A tryptophan on a loop marks one edge of this site on Ribosomal-protein-S18p-alanine acetyltransferase. From there the surface runs over a helix and across strands that mix acidic, hydrophobic and arginine side chains. The binder is a helical minibinder of 77 residues.

Target sequence: MSAAPAPAARRIGDPDHPALLRGAERGDLDGIMRIERDSFPRDAWSERAMAADLDSEYTGYLVIAGEDGTVLGYGGVLAPERSGDADIQTIAVADAARGRGWGRLLVSELMALAAGRGARELFLEVREDNPVAQGLYRSLGFEQIAVRPGYYQPEGVDALVMRARLAAPARSGTPVAPLGPPRNEGIGDPDDRDDTSDTDDSTGAA

Starting binder: SVEELIKKSKELIEEMREIVKSQEFLKSDELFLISLKKGYVLKRWINRLVASGEEEAKKVAQEAGKVLKKFEKLVNQ

In silico complex, binder last:
């Protein structure tokens, strides 16, 4: 299955909006794609690309699901074992589930997942015209290190490249064992995932 | 080293150009997955090239970004 164990399922939310944060499963694909298409109407990943990313040993995906199993948010990180760095792939929260801090939660949990796989740095791209997402990422320890001019087309919007340094997750835990051989080649960067202007917590990654 | 990263990145850029030109990867699930893996590697190398701050590395990162963007458009059709 995945290269690293999914985090244990965790109850989140409040009594009016209970939810479960957990590792993504193959059965989540349809719910993920619904949010992806709603969130990125011009730049959604294809179902084929999303399925491949979900199944990749190099990535890790999380979902937030309601009590009835409805996917309310998701996020993925590219974090090959032993590579030393990682990249946010995509993050989105369903329109009806925004305003609950779940975008921030997904980023934080993806940072922890990447650190658990041995990453010391985590990278993302975010639109220059999305100050809300930029602010969220800065509050989580990301800092701008570069600009990629005209990265987002057709508008010609620049991408800010941001980086967070990750602490090793060492205390009571056993070191995370690799679930598969380390790989550091043959991995994609879908740039249409980093436009997340539809979330309260903003997720302009990947 | 940055010099070694630049060399490997230039090689992967040329490989990705051929993948984009031929589009054979769209016709095979195996080639699709292999090509996605190469894209992941290039994305990560772009970030390392940019983080180095060196002028040659920045130029290579820009070139890599152009081919990667073409590849990603094909992946998402």
């Amino acid at each position: 299955m995945s290269a690293a164990p999914a985090p244990a399922a965790r109850r989140i939310g409040d009594p009016d909006h209970p939810a479960l944060l957990r590792g993504a499963e193959r059965g989540d694909l349809d719910g993920i794609m619904r949010i992806e298409r709603d969130s990125f109407p011009r730049d959604a990943w294809s179902e084929r690309a999303m399925a491949a990313d979900l199944d990749s040993e190099y990535t890790g995906y999380l979902v937030i699901a309601g009590e009835d199993g409805t996917v309310l948010g998701y996020g993925g990180v590219l974090a090959p074992e032993r590579s030393g760095d990682a990249d946010i792939q995509t993050i989105a929260v369903a329109d009806a589930a925004r305003g609950r801090g779940w975008g921030r939660l997904l980023v934080s949990e993806l940072m922890a997942l990447a650190a658990g796989r041995g990453a010391r740095e985590l990278f993302l791209e975010v639109r220059e015209d999305n100050p809300v997402a930029q602010g969220l990422y800065r509050s989580l320890g990301f800092e701008q290190i570069a600009v990629r001019p005209g990265y987002y087309q057709p508008e010609g919007v620049d991408a800010l490249v941001m980086r967070a340094r990750l602490a090793a997750p060492a205390r009571s835990g056993t070191p995370v064992a690799p679930l598969g051989p380390p790989r550091n080649e043959g991995i994609g960067d879908p740039d249409d995932r980093d436009d997340t202007s539809d979330t309260d917590d903003s997720t302009g990654a990947a | 080293s940055v010099e070694e990263l630049i060399k490997k990145s230039k090689e992967l850029i040329e490989e990705m150009r051929e993948i984009v030109k031929s589009q054979e990867f769209l016709k095979s699930d195996e080639l699709f997955l292999i090509s996605l893996k190469k894209g992941y590697v290039l994305k990560r190398w772009i970030n390392r090239l940019v983080a180095s701050g060196e002028e040659e590395a920045k130029k290579v990162a820009q070139e890599a970004g152009k081919v990667l963007k073409k590849f990603e458009k094909l992946v998402n059709q």

The binder's second helix supplies most of the starting interface, from target Arg48 across to Asp85, Asp87 and Arg148, while the end of its third helix rests on target Trp45. All structures and binding changes here are computed predictions, not measurements. Each round makes one swap in the parent, meaning the best design so far.

With Lys37Arg, binding is expected to stay level with the parent. Both side chains lie against target Tyr58 from the second helix, and arginine adds a hydrogen bond to it. The pose shifts too, and binder Lys43 trades target Asp87 and Gln89 for a salt bridge to Glu125, so gains and losses may cancel. Lysine stays.

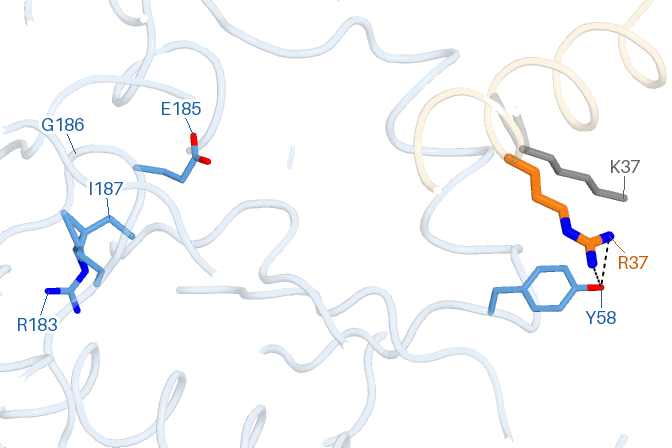
Lys37Arg beside target Tyr58, with the old side chain in gray, the new one in orange and target residues in blue. Here and below, any dashes link polar atoms that lie close in one sampled model; the description keeps to bonds found in a majority of the models.

Next is Lys38Leu, which appears to leave predicted binding unaffected. This second-helix lysine only grazes target Ile187, and leucine finds no lasting partner, so the position probably contributes little. The parent is unchanged.

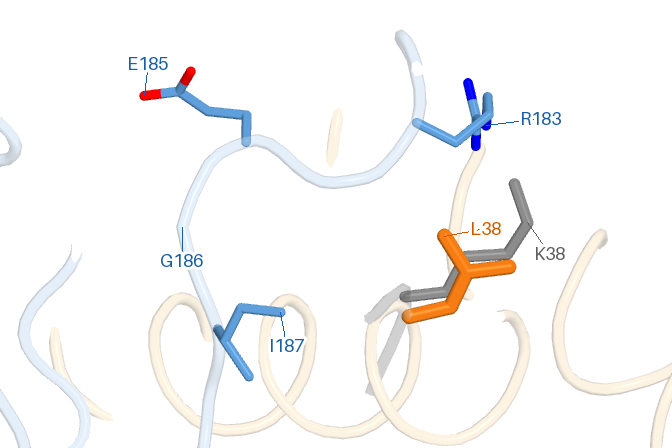
Lys38Leu with target Arg183, Glu185 and Ile187.

Phe32Glu is flagged in the prediction as probably looser than the parent. Early in the second helix, the phenylalanine lies against target Arg48 and Ala49. Glutamate makes a salt bridge to that arginine but loses Ala49, and binder Lys43 slips off target Asp87 and Gln89. A charge pair seems a poor substitute for the ring, and the swap is dropped.

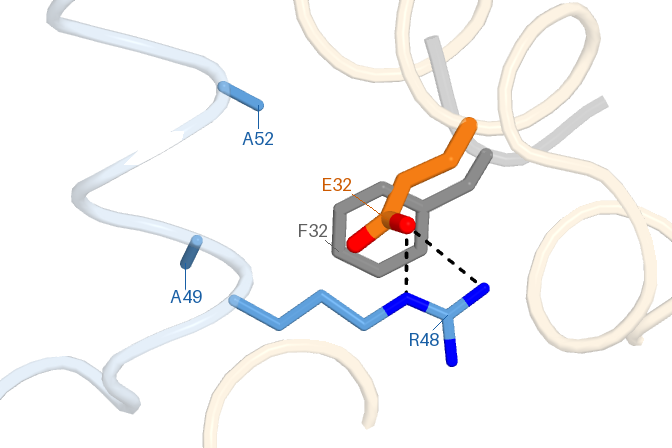
Phe32Glu with target Arg48, Ala49 and Ala52.

Once Lys38Arg is in place, binding is expected to match the parent's. The light contact with target Ile187 gives way to a position near target Arg193. Like charges could repel, but no penalty is evident, and lysine stays.

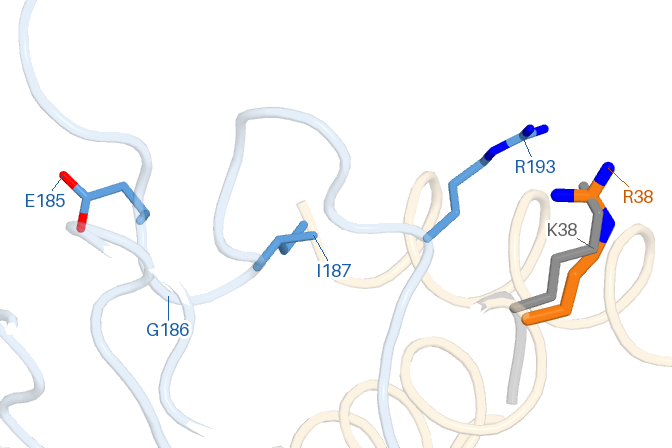
Lys38Arg with target Ile187 and Arg193.

The swap modeled next is Asn76Ile, and it appears to impair binding. At the end of the third helix, asparagine rests on target Trp45 and hydrogen bonds to the backbone of Ser46. Isoleucine keeps Trp45 and reaches target Asp43, but its hydrocarbon side chain cannot make that bond, which is the likely cost. Asparagine is retained.

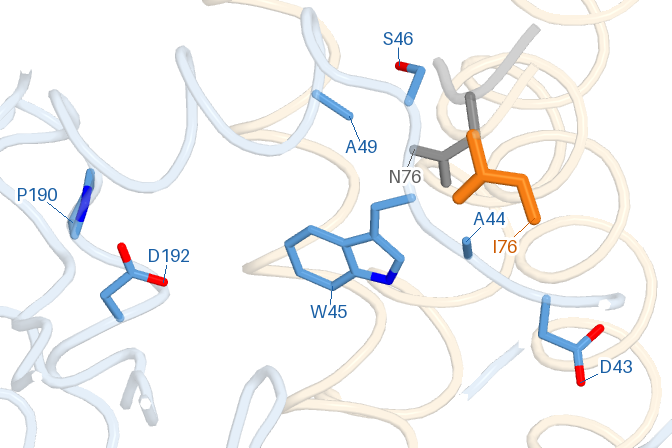
Asn76Ile with target Asp43, Trp45 and Ser46.

Leu26Gln is predicted to be indistinguishable from the parent. This binder loop residue holds target Arg48 through a backbone hydrogen bond, and glutamine does the same, which may be why the side chain matters little. Leucine stays.

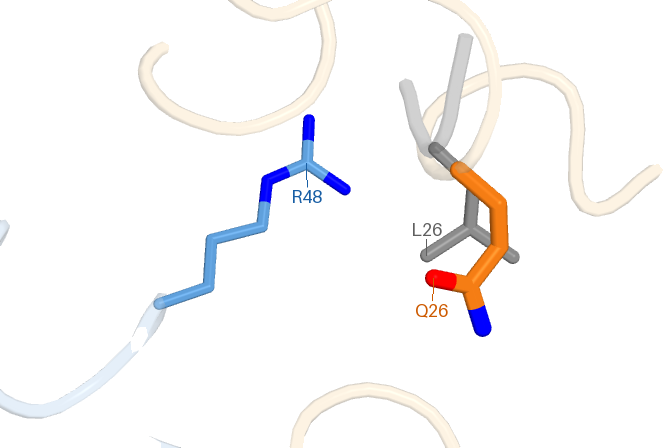
Leu26Gln with target Arg48.

For Arg44Lys, expected binding holds level. In the second helix, lysine preserves the arginine's packing on target Leu78, hydrogen bond to Ser83 and salt bridge to Asp85. It adds contacts with target Pro80 and the Asp85 backbone, while binder Arg48 loses its own bridge to Asp85. Either cation seems to serve, and the parent keeps arginine.

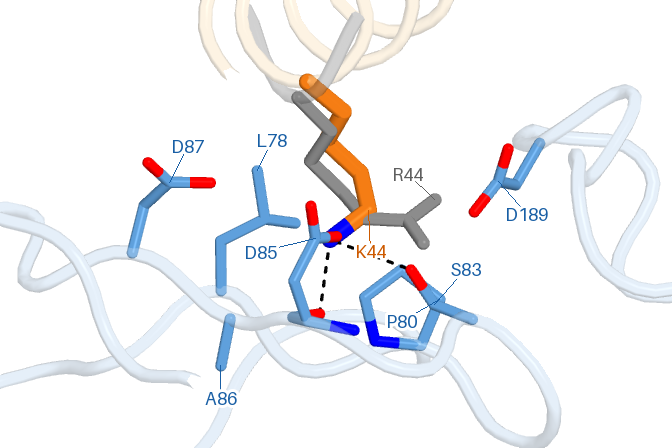
Arg44Lys with target Leu78, Pro80, Ser83 and Asp85.

Modeling Arg48Ala, in the binder's second helix, suggests severely impaired binding. The arginine lies against target Asp85 and pairs with its charge, which alanine cannot do. The variant cannot be placed on the target reliably, though, so blaming that lost bridge would be a guess. The swap is dropped.

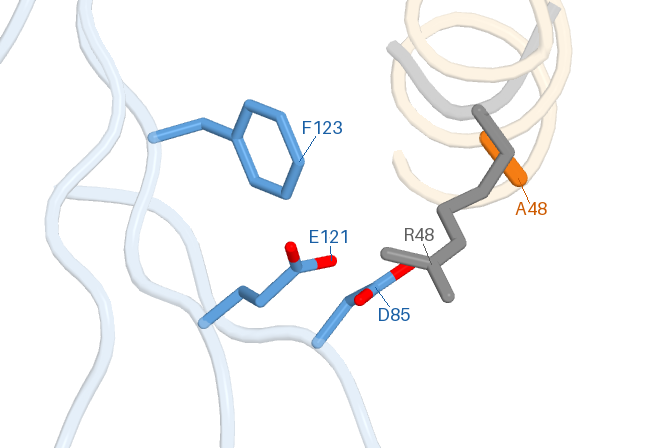
Binder Arg48Ala with target Asp85, Glu121 and Phe123.

Phe32Tyr is computed to be probably no tighter or looser than the parent. Tyrosine gives up target Ala49 but keeps a ring against target Arg48, and binder Lys37 gains a hydrogen bond to target Tyr58. Set beside the glutamate result, this suggests that the aromatic face is what counts. Phenylalanine stays.

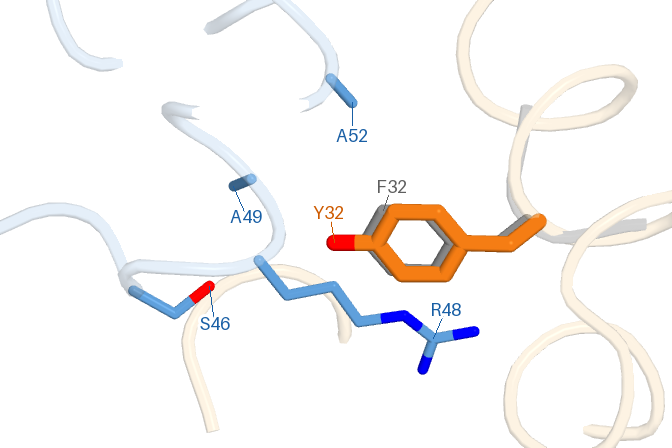
Phe32Tyr with target Ser46, Arg48, Ala49 and Ala52.

With Gly65Trp, binding is expected to increase greatly over the parent. Glycine in the third helix has no stable contact with the target, whereas the indole lies against target Arg148 and Val161. It plausibly fills empty space, covering the valine and offering a flat face to the arginine. As the pose adjusts, binder Val50 meets target Ile145 and binder Lys37 hydrogen bonds to target Tyr58. This variant becomes the parent.

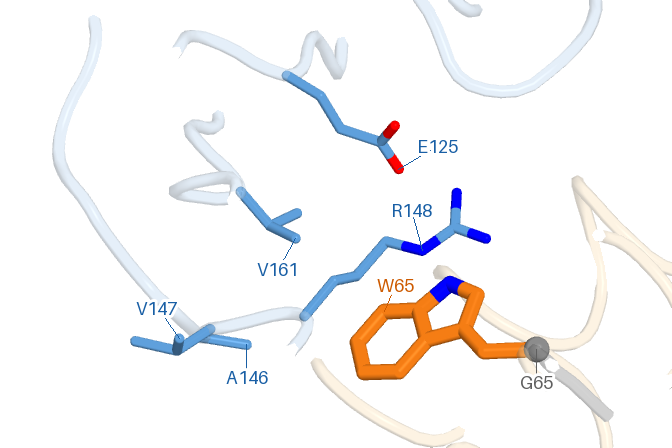
Gly65Trp with target Glu125, Arg148 and Val161.

What is modeled next is Lys37Glu, and it appears to weaken binding sharply. Glutamate still touches target Tyr58, but its hydrogen bond goes to Ser56 instead. The binder shifts, gaining contacts with target Ala52 and Tyr151, while its Trp65 leaves target Val161 and its Val50 leaves target Ile145. A negative charge may unsettle docking on this acid-rich surface, and the swap is dropped.

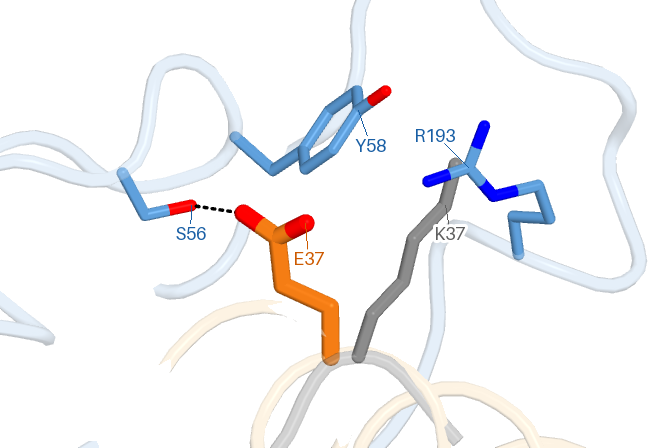
Lys37Glu with target Ser56, Tyr58 and Arg193.

The prediction flags binder Arg48His as probably looser than the parent. By now the arginine only brushes target Asp85, while histidine hydrogen bonds to it and touches Pro182. Binder Arg44 does lose target Leu78, but the contacts do not clearly explain the decline. Arginine stays.

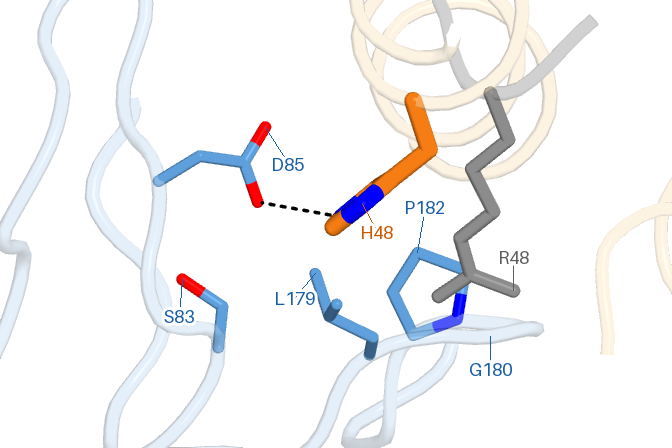
Binder Arg48His with target Ser83, Asp85 and Pro182.

Once Phe32Gln is made, expected binding falls far below the parent's. Glutamine still touches target Arg48, but the pose moves, and that arginine loses both its backbone hydrogen bond with binder Leu26 and its salt bridge with binder Asp29. The ring may help hold this cluster together, and it is kept.

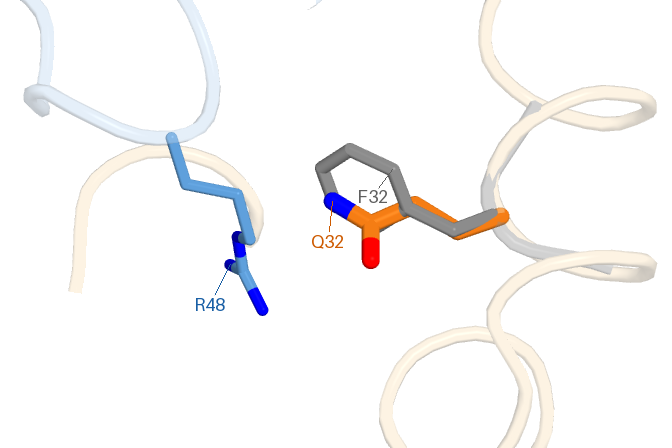
Phe32Gln with target Arg48, the old binder laid onto the new pose.

This round models Tyr40Lys, which appears to enhance binding. In the middle of the second helix, tyrosine hydrogen bonds to target Asp53 and lies against Tyr58 and Leu78. Lysine keeps Leu78, makes a salt bridge to Asp53 and adds a hydrogen bond to target Gln89. A charged tip on a long carbon chain seems to suit this mixed patch, even though binder Lys37 loses its hydrogen bond to target Tyr58. The swap joins Trp65 in the parent.

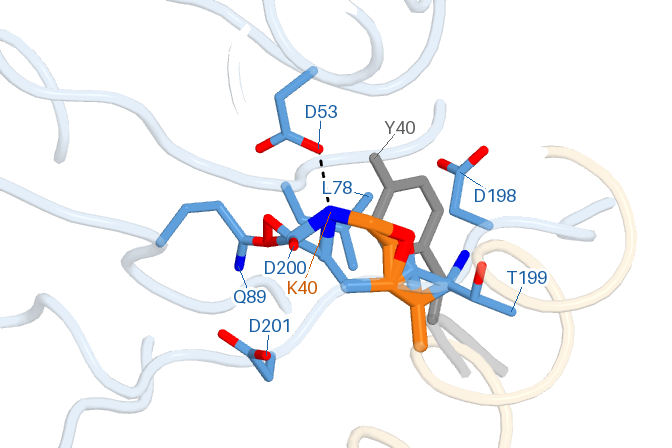
Tyr40Lys with target Asp53, Leu78 and Gln89.

Lys37Ser is predicted to be about as tight as the parent. Lysine now only skims target Tyr58, and serine has no lasting contact. Binder Glu72 loses a hydrogen bond to target Tyr151 at no evident cost. Position 37 seems not to need a positive charge in this parent, although lysine stays.

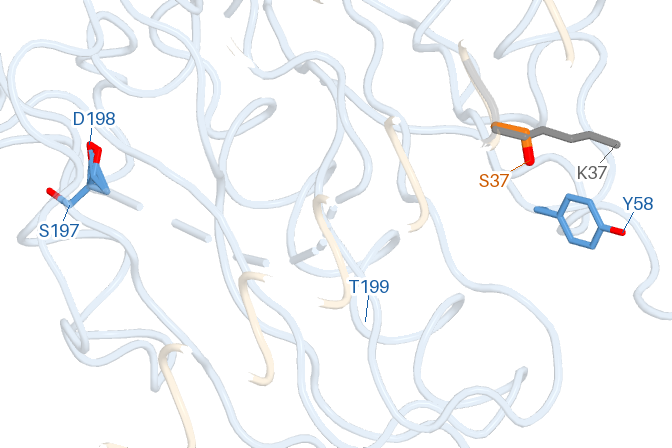
Lys37Ser with target Tyr58 and Asp198.

With Phe32His, binding is expected to remain level. The imidazole sits against target Arg48 as the phenyl ring does, though binder Leu26 loses its backbone hydrogen bond there. That fits a preference for a flat ring at this position, and the parent is unchanged.

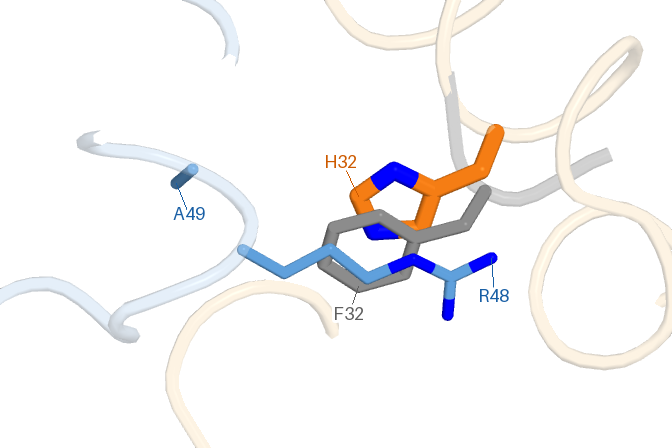
Phe32His with target Arg48 and Ala49.

The best design overall is Gly65Trp+Tyr40Lys, with a confidently modeled interface and predicted binding far better than at the start.

Final binder: SVEELIKKSKELIEEMREIVKSQEFLKSDELFLISLKKGKVLKRWINRLVASGEEEAKKVAQEAWKVLKKFEKLVNQ

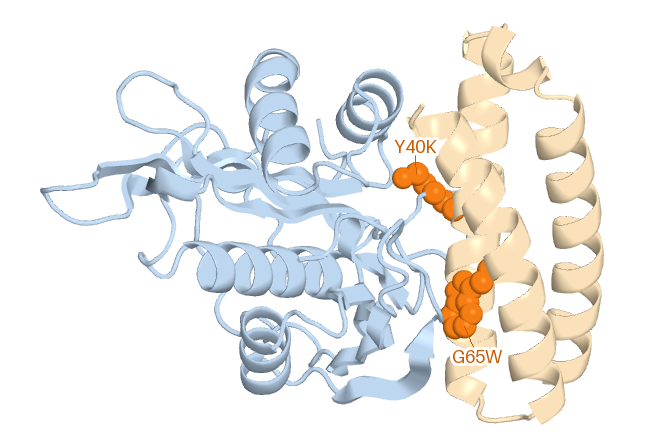
The whole final complex, with the target in pale blue, the binder in pale orange and the Gly65Trp+Tyr40Lys side chains as orange spheres.

Against this target, the predictions favor a row of long, positively charged side chains facing the acidic center. Binder Lys40 pairs with target Asp53, binder Lys43 with target Asp87 and Glu125, and arginine or lysine at binder position 44 with target Asp85. They also favor an aromatic ring on each flank: tryptophan at binder position 65 against target Arg148 and Val161, and phenylalanine, tyrosine or histidine at binder position 32 against target Arg48. Binder Asn76 is worth keeping for its bond to the target Ser46 backbone, and so is binder Arg48, although its role is unclear.

Binder positions 26 and 38 tolerate the swaps tried, and position 37 accepts arginine or serine. The choices predicted to cost binding are glutamate at 37, glutamate or glutamine at 32, isoleucine at 76, and alanine or histidine at 48.